# Side-chain swaps in a nanobody against a Streptomyces RelE family toxin

The target is a type II toxin-antitoxin system RelE family toxin from Streptomyces.

Target sequence: MASTPRFTTTAQSALHALSPDVLQRYWTEIQSIAADPYGKGRPLRGIEDPYDRVLSFGDGWIRYSVRPLEEPEVLITDLDWYTL

Starting nanobody, numbered sequentially along the chain: QVQLQESGGGLVQAGGSLTLSCAVSGLISRIRNMGWFRQAPGKEREFVAAIAWIIGKIYYTDSVKGRFTISRDNAKNTVFLQMNSLKPEDTAVYYCAAFRSPRGVDLSDPEAVSYWGQGTQVTVSS

A model of the two together, with the target as the first chain:
């Protein structure tokens, strides 16, 4: 059915380093990506590559790729967050 | 190793504009964020602006919002700071900064910076 997002080793390590409150926010955003992989975020490198995408929110971002299958597969590839 | 070279500083009248440039060379593949800090005489180095290198997300300290614009030219590995409506309070040495890692950095903390440029003087006269 709907694909569960996968994570690169890089993305998993980044998620593991988040505090619980920040992690909950990231999980919510990741689930929103999985629910609407092309409607969320934007192409990182422009419309030529609609598959390498980024979602920005608050003081953070998530980079992900979408495989264009009958049931799209989402791979979370990187993320970061900042304090100011 | 990464080298940062600032240029574009100088003397300008209040209300005027300057554009600073920072040429980035060396092993740039590990840079996650770039930014600008400034240091006025007798004060600590303070955050001005930053750009998340991969995605282009931009951050400013409150006192420069609406007046300063950070940008990049990927073709030339150059970061810019366009400074408009300059005030005498903006007088400082401006430093280009690069952040390699780790993630979750405090963009406003000079101790989080991995590489600094030599600095360029900006002097705003009344």

All structures and binding outcomes here are computational predictions, and none has been measured.

1. The first design is R103I+D106T, both in CDR3. R103 packs against target A14, D80 and W81, forms a salt bridge with D78 and hydrogen-bonds to the L79 backbone, while D106 only grazes target T83 and L84. Predicted affinity is essentially unchanged, so the starting sequence remains the current lead. I103 keeps only the packing on A14 and D80, and T106 hydrogen-bonds to T83. Losses and gains may offset each other.

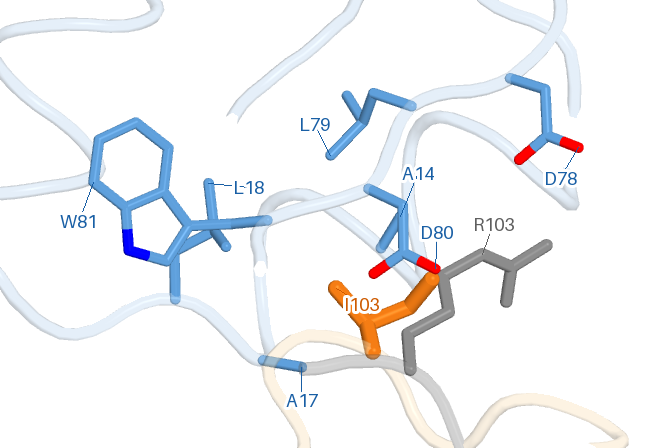
R103I near target A14, D78, D80 and W81, with the old side chain gray, the new one orange and target residues blue. Dashes in these pictures mark polar contacts in a single prediction; the text follows the consensus of the predictions, so the two can differ.

2. G104M replaces a CDR3 glycine whose backbone hydrogen-bonds to target D80 and W81. The modelled interaction gets weaker. Methionine reaches target L18, V22 and W81, but the backbone bonds disappear. A long side chain probably keeps the loop from lying close against the target strand.

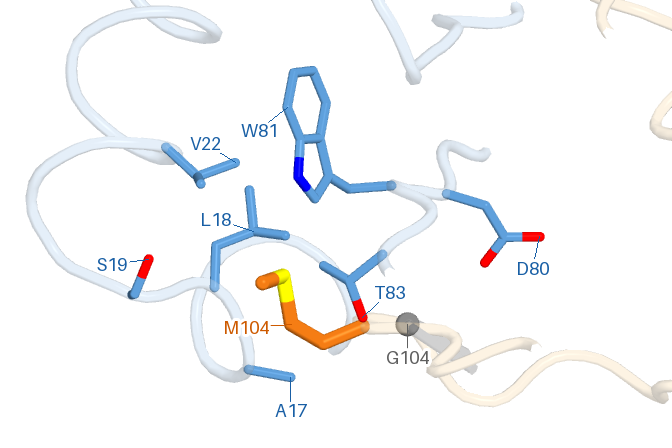
G104M near target L18, V22, D80 and W81.

3. R103Y alone replaces the arginine that contacts target A14 and D78 through W81. The swap is predicted to boost binding, and this design becomes the current lead. Tyrosine gives up the salt bridge, packs against A14, A17 and W81, and hydrogen-bonds to D80 through its backbone. A broad ring appears to suit the flat surface of these helix alanines better than a flexible, charged chain.

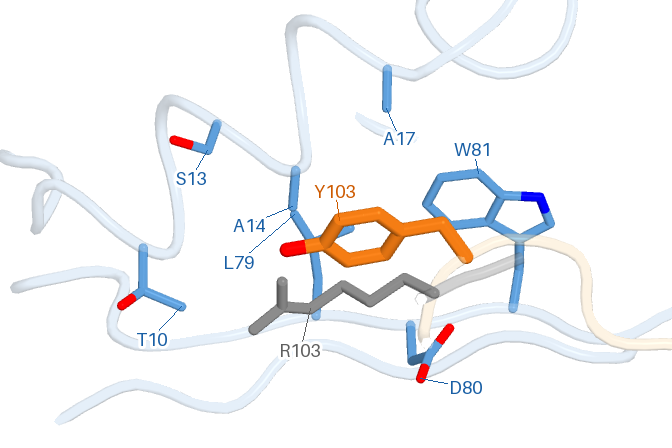
R103Y near target A14, A17, D80 and W81.

4. The next design is I55L+L107I. In CDR2, I55 packs against target L44, V54 and W61 and makes a backbone hydrogen bond to R42. In CDR3, L107 rests on target Y82 and L84 and pairs its backbone with T83. The design scores far below the current lead and yields no reliable bound model. Both swaps only move a side-chain branch, so shape may matter, but neither can be singled out.

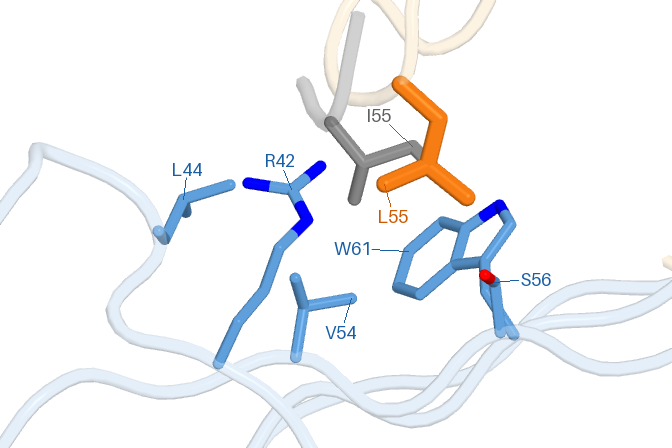
I55L near target R42, L44, V54 and W61.

5. D106T alone changes an aspartate whose backbone now hydrogen-bonds to target T83. Predicted affinity is lower. Threonine also bonds to T83, but binder Y59 and L107 lose their packing on target L84, and I55 leaves target L44. The local bond probably does not make up for the looser packing elsewhere.

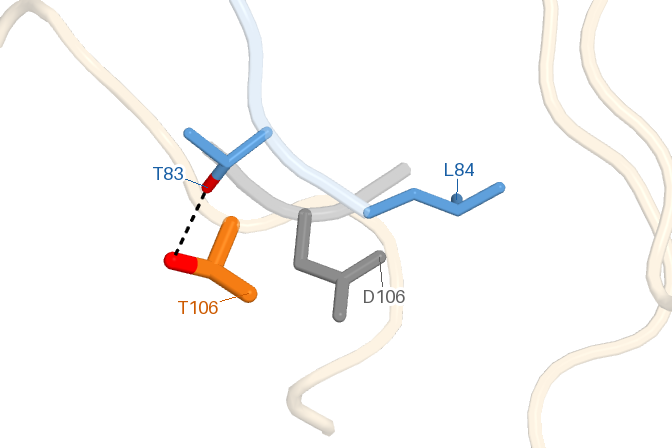
D106T beside target T83 and L84.

6. N33D+Y103F alters a CDR1 asparagine that packs against and hydrogen-bonds to target Y82, along with the tyrosine on target A14, A17 and W81. The design ranks far lower in predicted binding, and no dependable pose emerges. A new negative charge near target D80 could be unfavorable, though the loss of the tyrosine hydroxyl may also contribute.

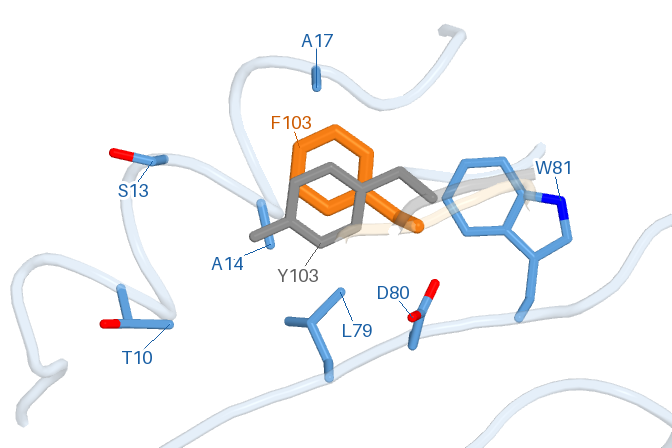
Y103F near target A14, A17 and W81.

7. I55N puts a polar residue where isoleucine meets target R42, L44, V54 and W61. The modelled interaction holds roughly steady, and the swap is not kept. Asparagine trades those contacts for a hydrogen bond to target S56, while binder I54 reaches target R63 and binder Y59 engages target D59. This site seems able to accept either nonpolar packing or a polar bond.

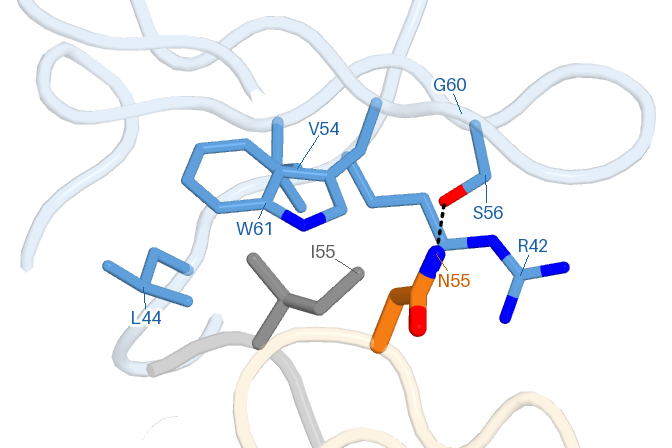
I55N near target V54, S56 and W61.

8. Y103I replaces the ring lying on target A14, A17 and W81 with a branched aliphatic group. The swap is predicted to diminish binding sharply. Isoleucine still touches both alanines and packs on D80, but the W81 contact and the backbone bond to D80 are lost. Hydrophobicity alone is apparently not enough, and the reach and flat shape of tyrosine probably matter.

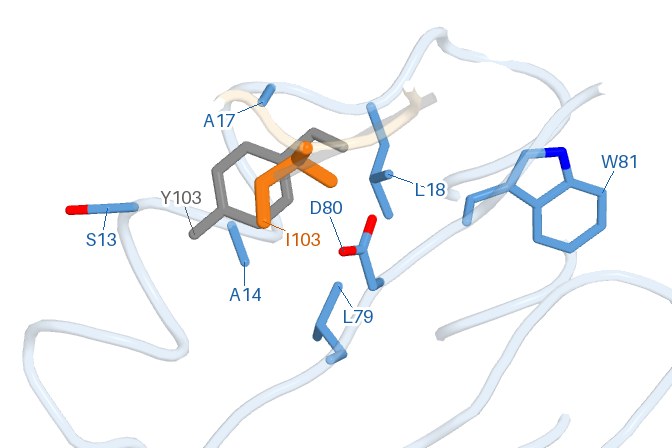
Y103I near target A14, A17, D80 and W81.

9. R32H changes the CDR1 arginine that forms salt bridges with target D78 and D80 and hydrogen-bonds to the L79 backbone. Predicted affinity is much lower, with no trustworthy model of the complex. Histidine is shorter and mostly neutral, so it is unlikely to satisfy this acidic patch.

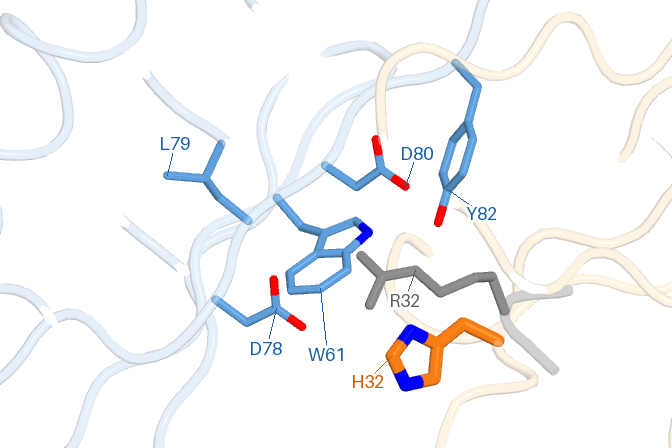
R32H near target D78, L79 and D80.

10. N33A+Y103L shrinks both the asparagine on target Y82 and the tyrosine on target A14, A17 and W81. The pair is predicted to destabilize the complex. Alanine scarcely reaches Y82, and leucine packs only against A14 and D80. Reduced coverage at either site could account for the decline.

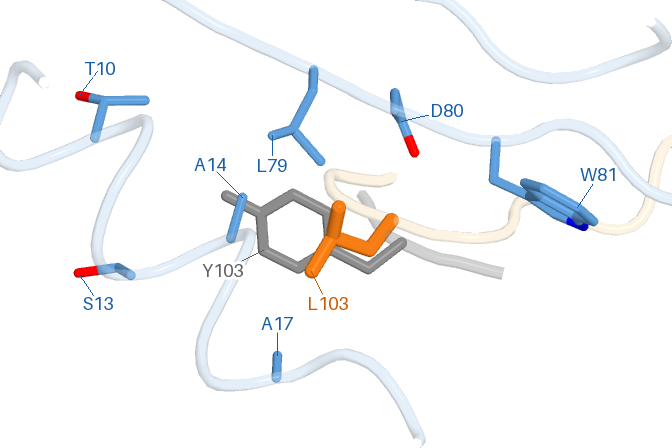
Y103L near target A14, A17, D80 and W81.

11. N33Q+Y103K lengthens the residue contacting target Y82 and puts a positive charge on the A14, A17 and W81 surface. The modelled interaction gets much weaker. Glutamine keeps its Y82 contacts and adds a hydrogen bond to target D80, but lysine misses A17, and binder R32 loses its bond to target L79. The result fits a preference for tyrosine at 103, although glutamine may also disturb the neighboring arginine.

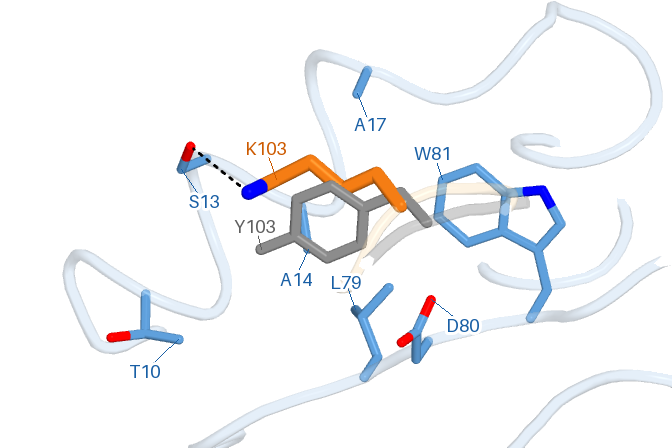
Y103K near target A14, A17 and W81.

12. A52V enlarges a CDR2 alanine that packs against target Y82. This design scores above the current lead and replaces it, with Y103 retained. Valine touches the same ring and plausibly fills the space beside it more completely. The surrounding contacts also shift: binder I55 leaves target R42 and L44 and gains S56, and binder Y59 moves from target Y82 to D59.

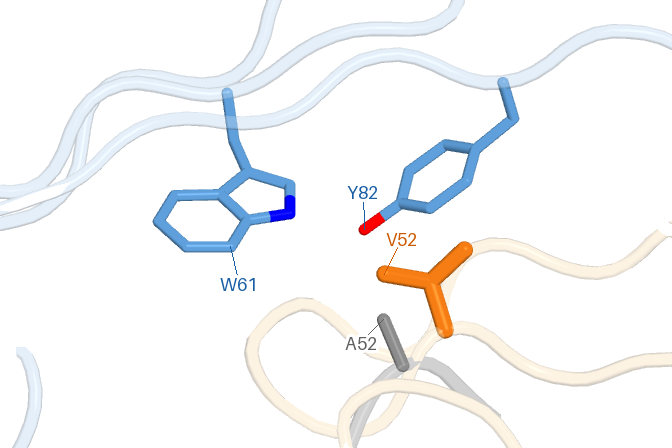
A52V near target W61 and Y82.

13. R32N replaces the arginine that now packs on target W61 while pairing with D78 and D80. The swap is predicted to diminish binding. Asparagine hydrogen-bonds to and packs against D80, but the salt bridges and the W61 contact vanish. Together with R32H, this suggests that the site needs both length and positive charge.

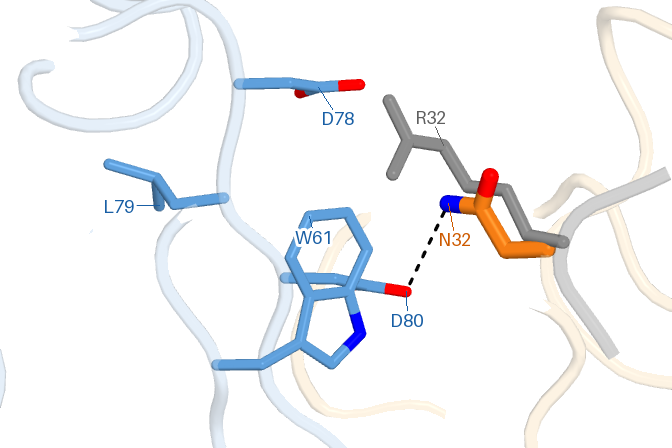
R32N near target W61, D78 and D80.

14. Y59R+L107Y changes a CDR2 tyrosine that hydrogen-bonds to target D59 and packs on D59 and L84, together with the leucine on target Y82 and T83. Predicted affinity falls. R59 contacts L84 but not D59, and Y107 adds a hydrogen bond to target D80 and packing on L84. Binder R32 loses its salt bridge with D80, so the new tyrosine may compete for that aspartate, though the swaps' effects cannot be separated.

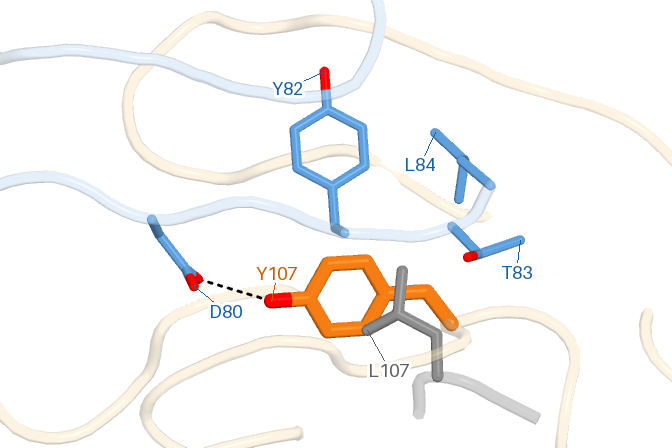
L107Y near target D80, Y82, T83 and L84.

15. I55G removes the side chain that packs against target V54, S56 and W61. The modelled interaction weakens. Glycine only brushes target R42 and S56, although binder I54 picks up the V54 contact. Since asparagine is tolerated here, the likely cost is an empty site or a floppier loop, more than the loss of hydrophobic character.

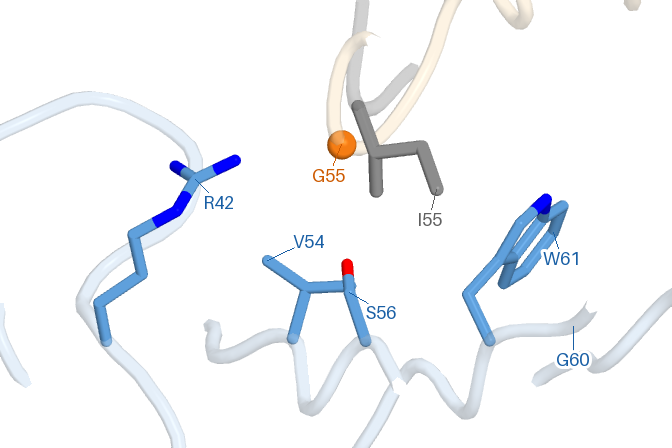
I55G near target R42, V54, S56 and W61.

16. Y59F+G104S removes the hydroxyl from the tyrosine bonded to target D59 and adds a side chain to the glycine whose backbone bonds to target D80. The design scores below the current lead. Phenylalanine keeps its packing on target L84 but loses D59. Serine makes backbone bonds to D80 and W81, yet binder Y103 no longer packs on W81. Either the missing hydroxyl or crowding in CDR3 could be responsible.

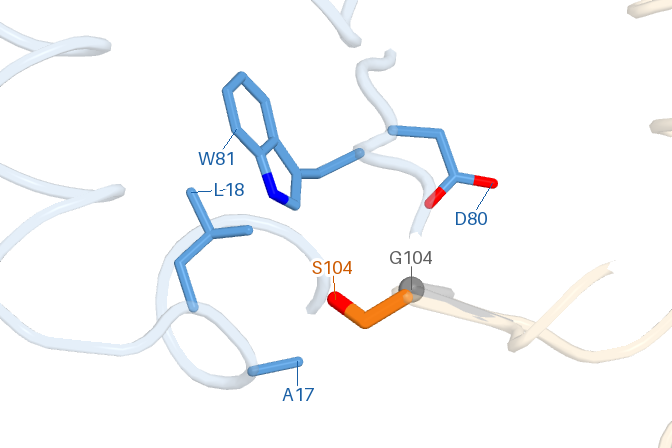
G104S near target D80 and W81.

17. I54W+D106H puts rings in place of a CDR2 isoleucine that packs on target L44 and W61 and an aspartate that skims target T83 and L84. The pair is predicted to destabilize the complex severely. Tryptophan keeps L44 but loses W61, histidine packs on L84, and binder I55 leaves target S56. Tryptophan may be too bulky for its site, but the histidine could share the responsibility.

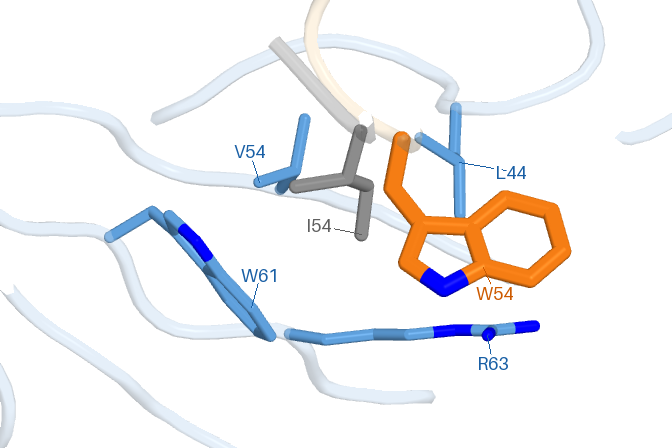
I54W near target L44, V54, W61 and R63.

18. V105T+D106N changes adjacent CDR3 residues. V105 packs on target Y82 and makes backbone hydrogen bonds to T83, while D106 lies at the edge of target T83 and L84. Predicted affinity is higher, and the design becomes the current lead. Threonine keeps the backbone pairing with T83 without packing on Y82, and asparagine remains peripheral. Binder Y59 now engages Y82 as N33 lets go, and I55 regains its backbone bond to target R42. Removing a negative charge near an acidic surface may help, but the contacts do not clearly explain the gain or assign it to either swap.

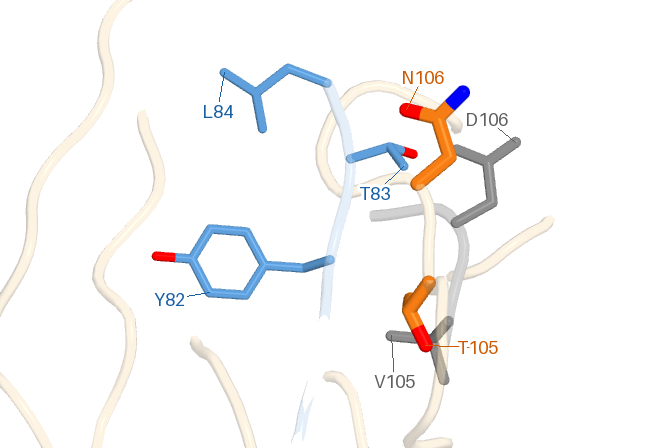
V105T+D106N beside target Y82, T83 and L84.

The best design overall carries A52V+R103Y+V105T+D106N. It scores far above the starting nanobody, and its interface is predicted with confidence.

Final sequence: QVQLQESGGGLVQAGGSLTLSCAVSGLISRIRNMGWFRQAPGKEREFVAAIVWIIGKIYYTDSVKGRFTISRDNAKNTVFLQMNSLKPEDTAVYYCAAFRSPYGTNLSDPEAVSYWGQGTQVTVSS

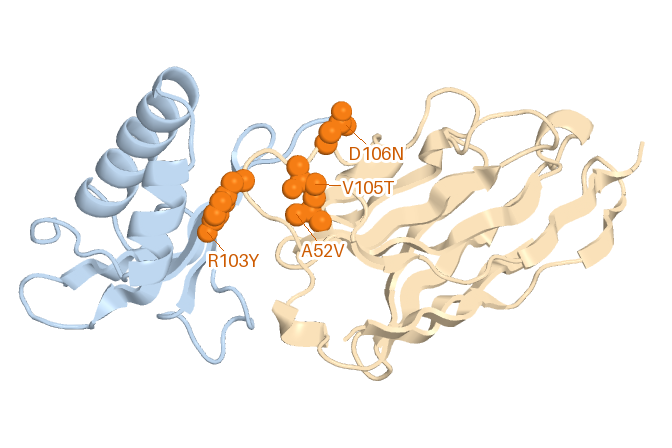
The final complex, with the target pale blue, the binder pale orange and side chains that differ from the start as orange spheres.

The predictions favor a binder that meets target D78 and D80 with arginine at position 32 and covers target A14 and A17 with tyrosine at 103. CDR3 should run close along target W81 to T83, making backbone hydrogen bonds from glycine 104 and residues 105 and 107. Threonine 105 and neutral asparagine 106 are favored as a pair. Around target Y82, the preferred residues are valine 52, leucine 107 and tyrosine 59, whose hydroxyl also reaches target D59. Isoleucines 54 and 55 cover the nonpolar patch at target L44, V54 and W61, although asparagine does about as well at 55.

The predictions argue against shorter, neutral residues at 32, isoleucine at 103, a long side chain at 104, glycine at 55 and threonine at 106. Changes at 33 and larger side chains at 54 and 107 appear only in unfavorable pairs, so the evidence against them is weaker. A new contact seems to offer little when it displaces the arginine salt bridges or the CDR3 backbone pairing.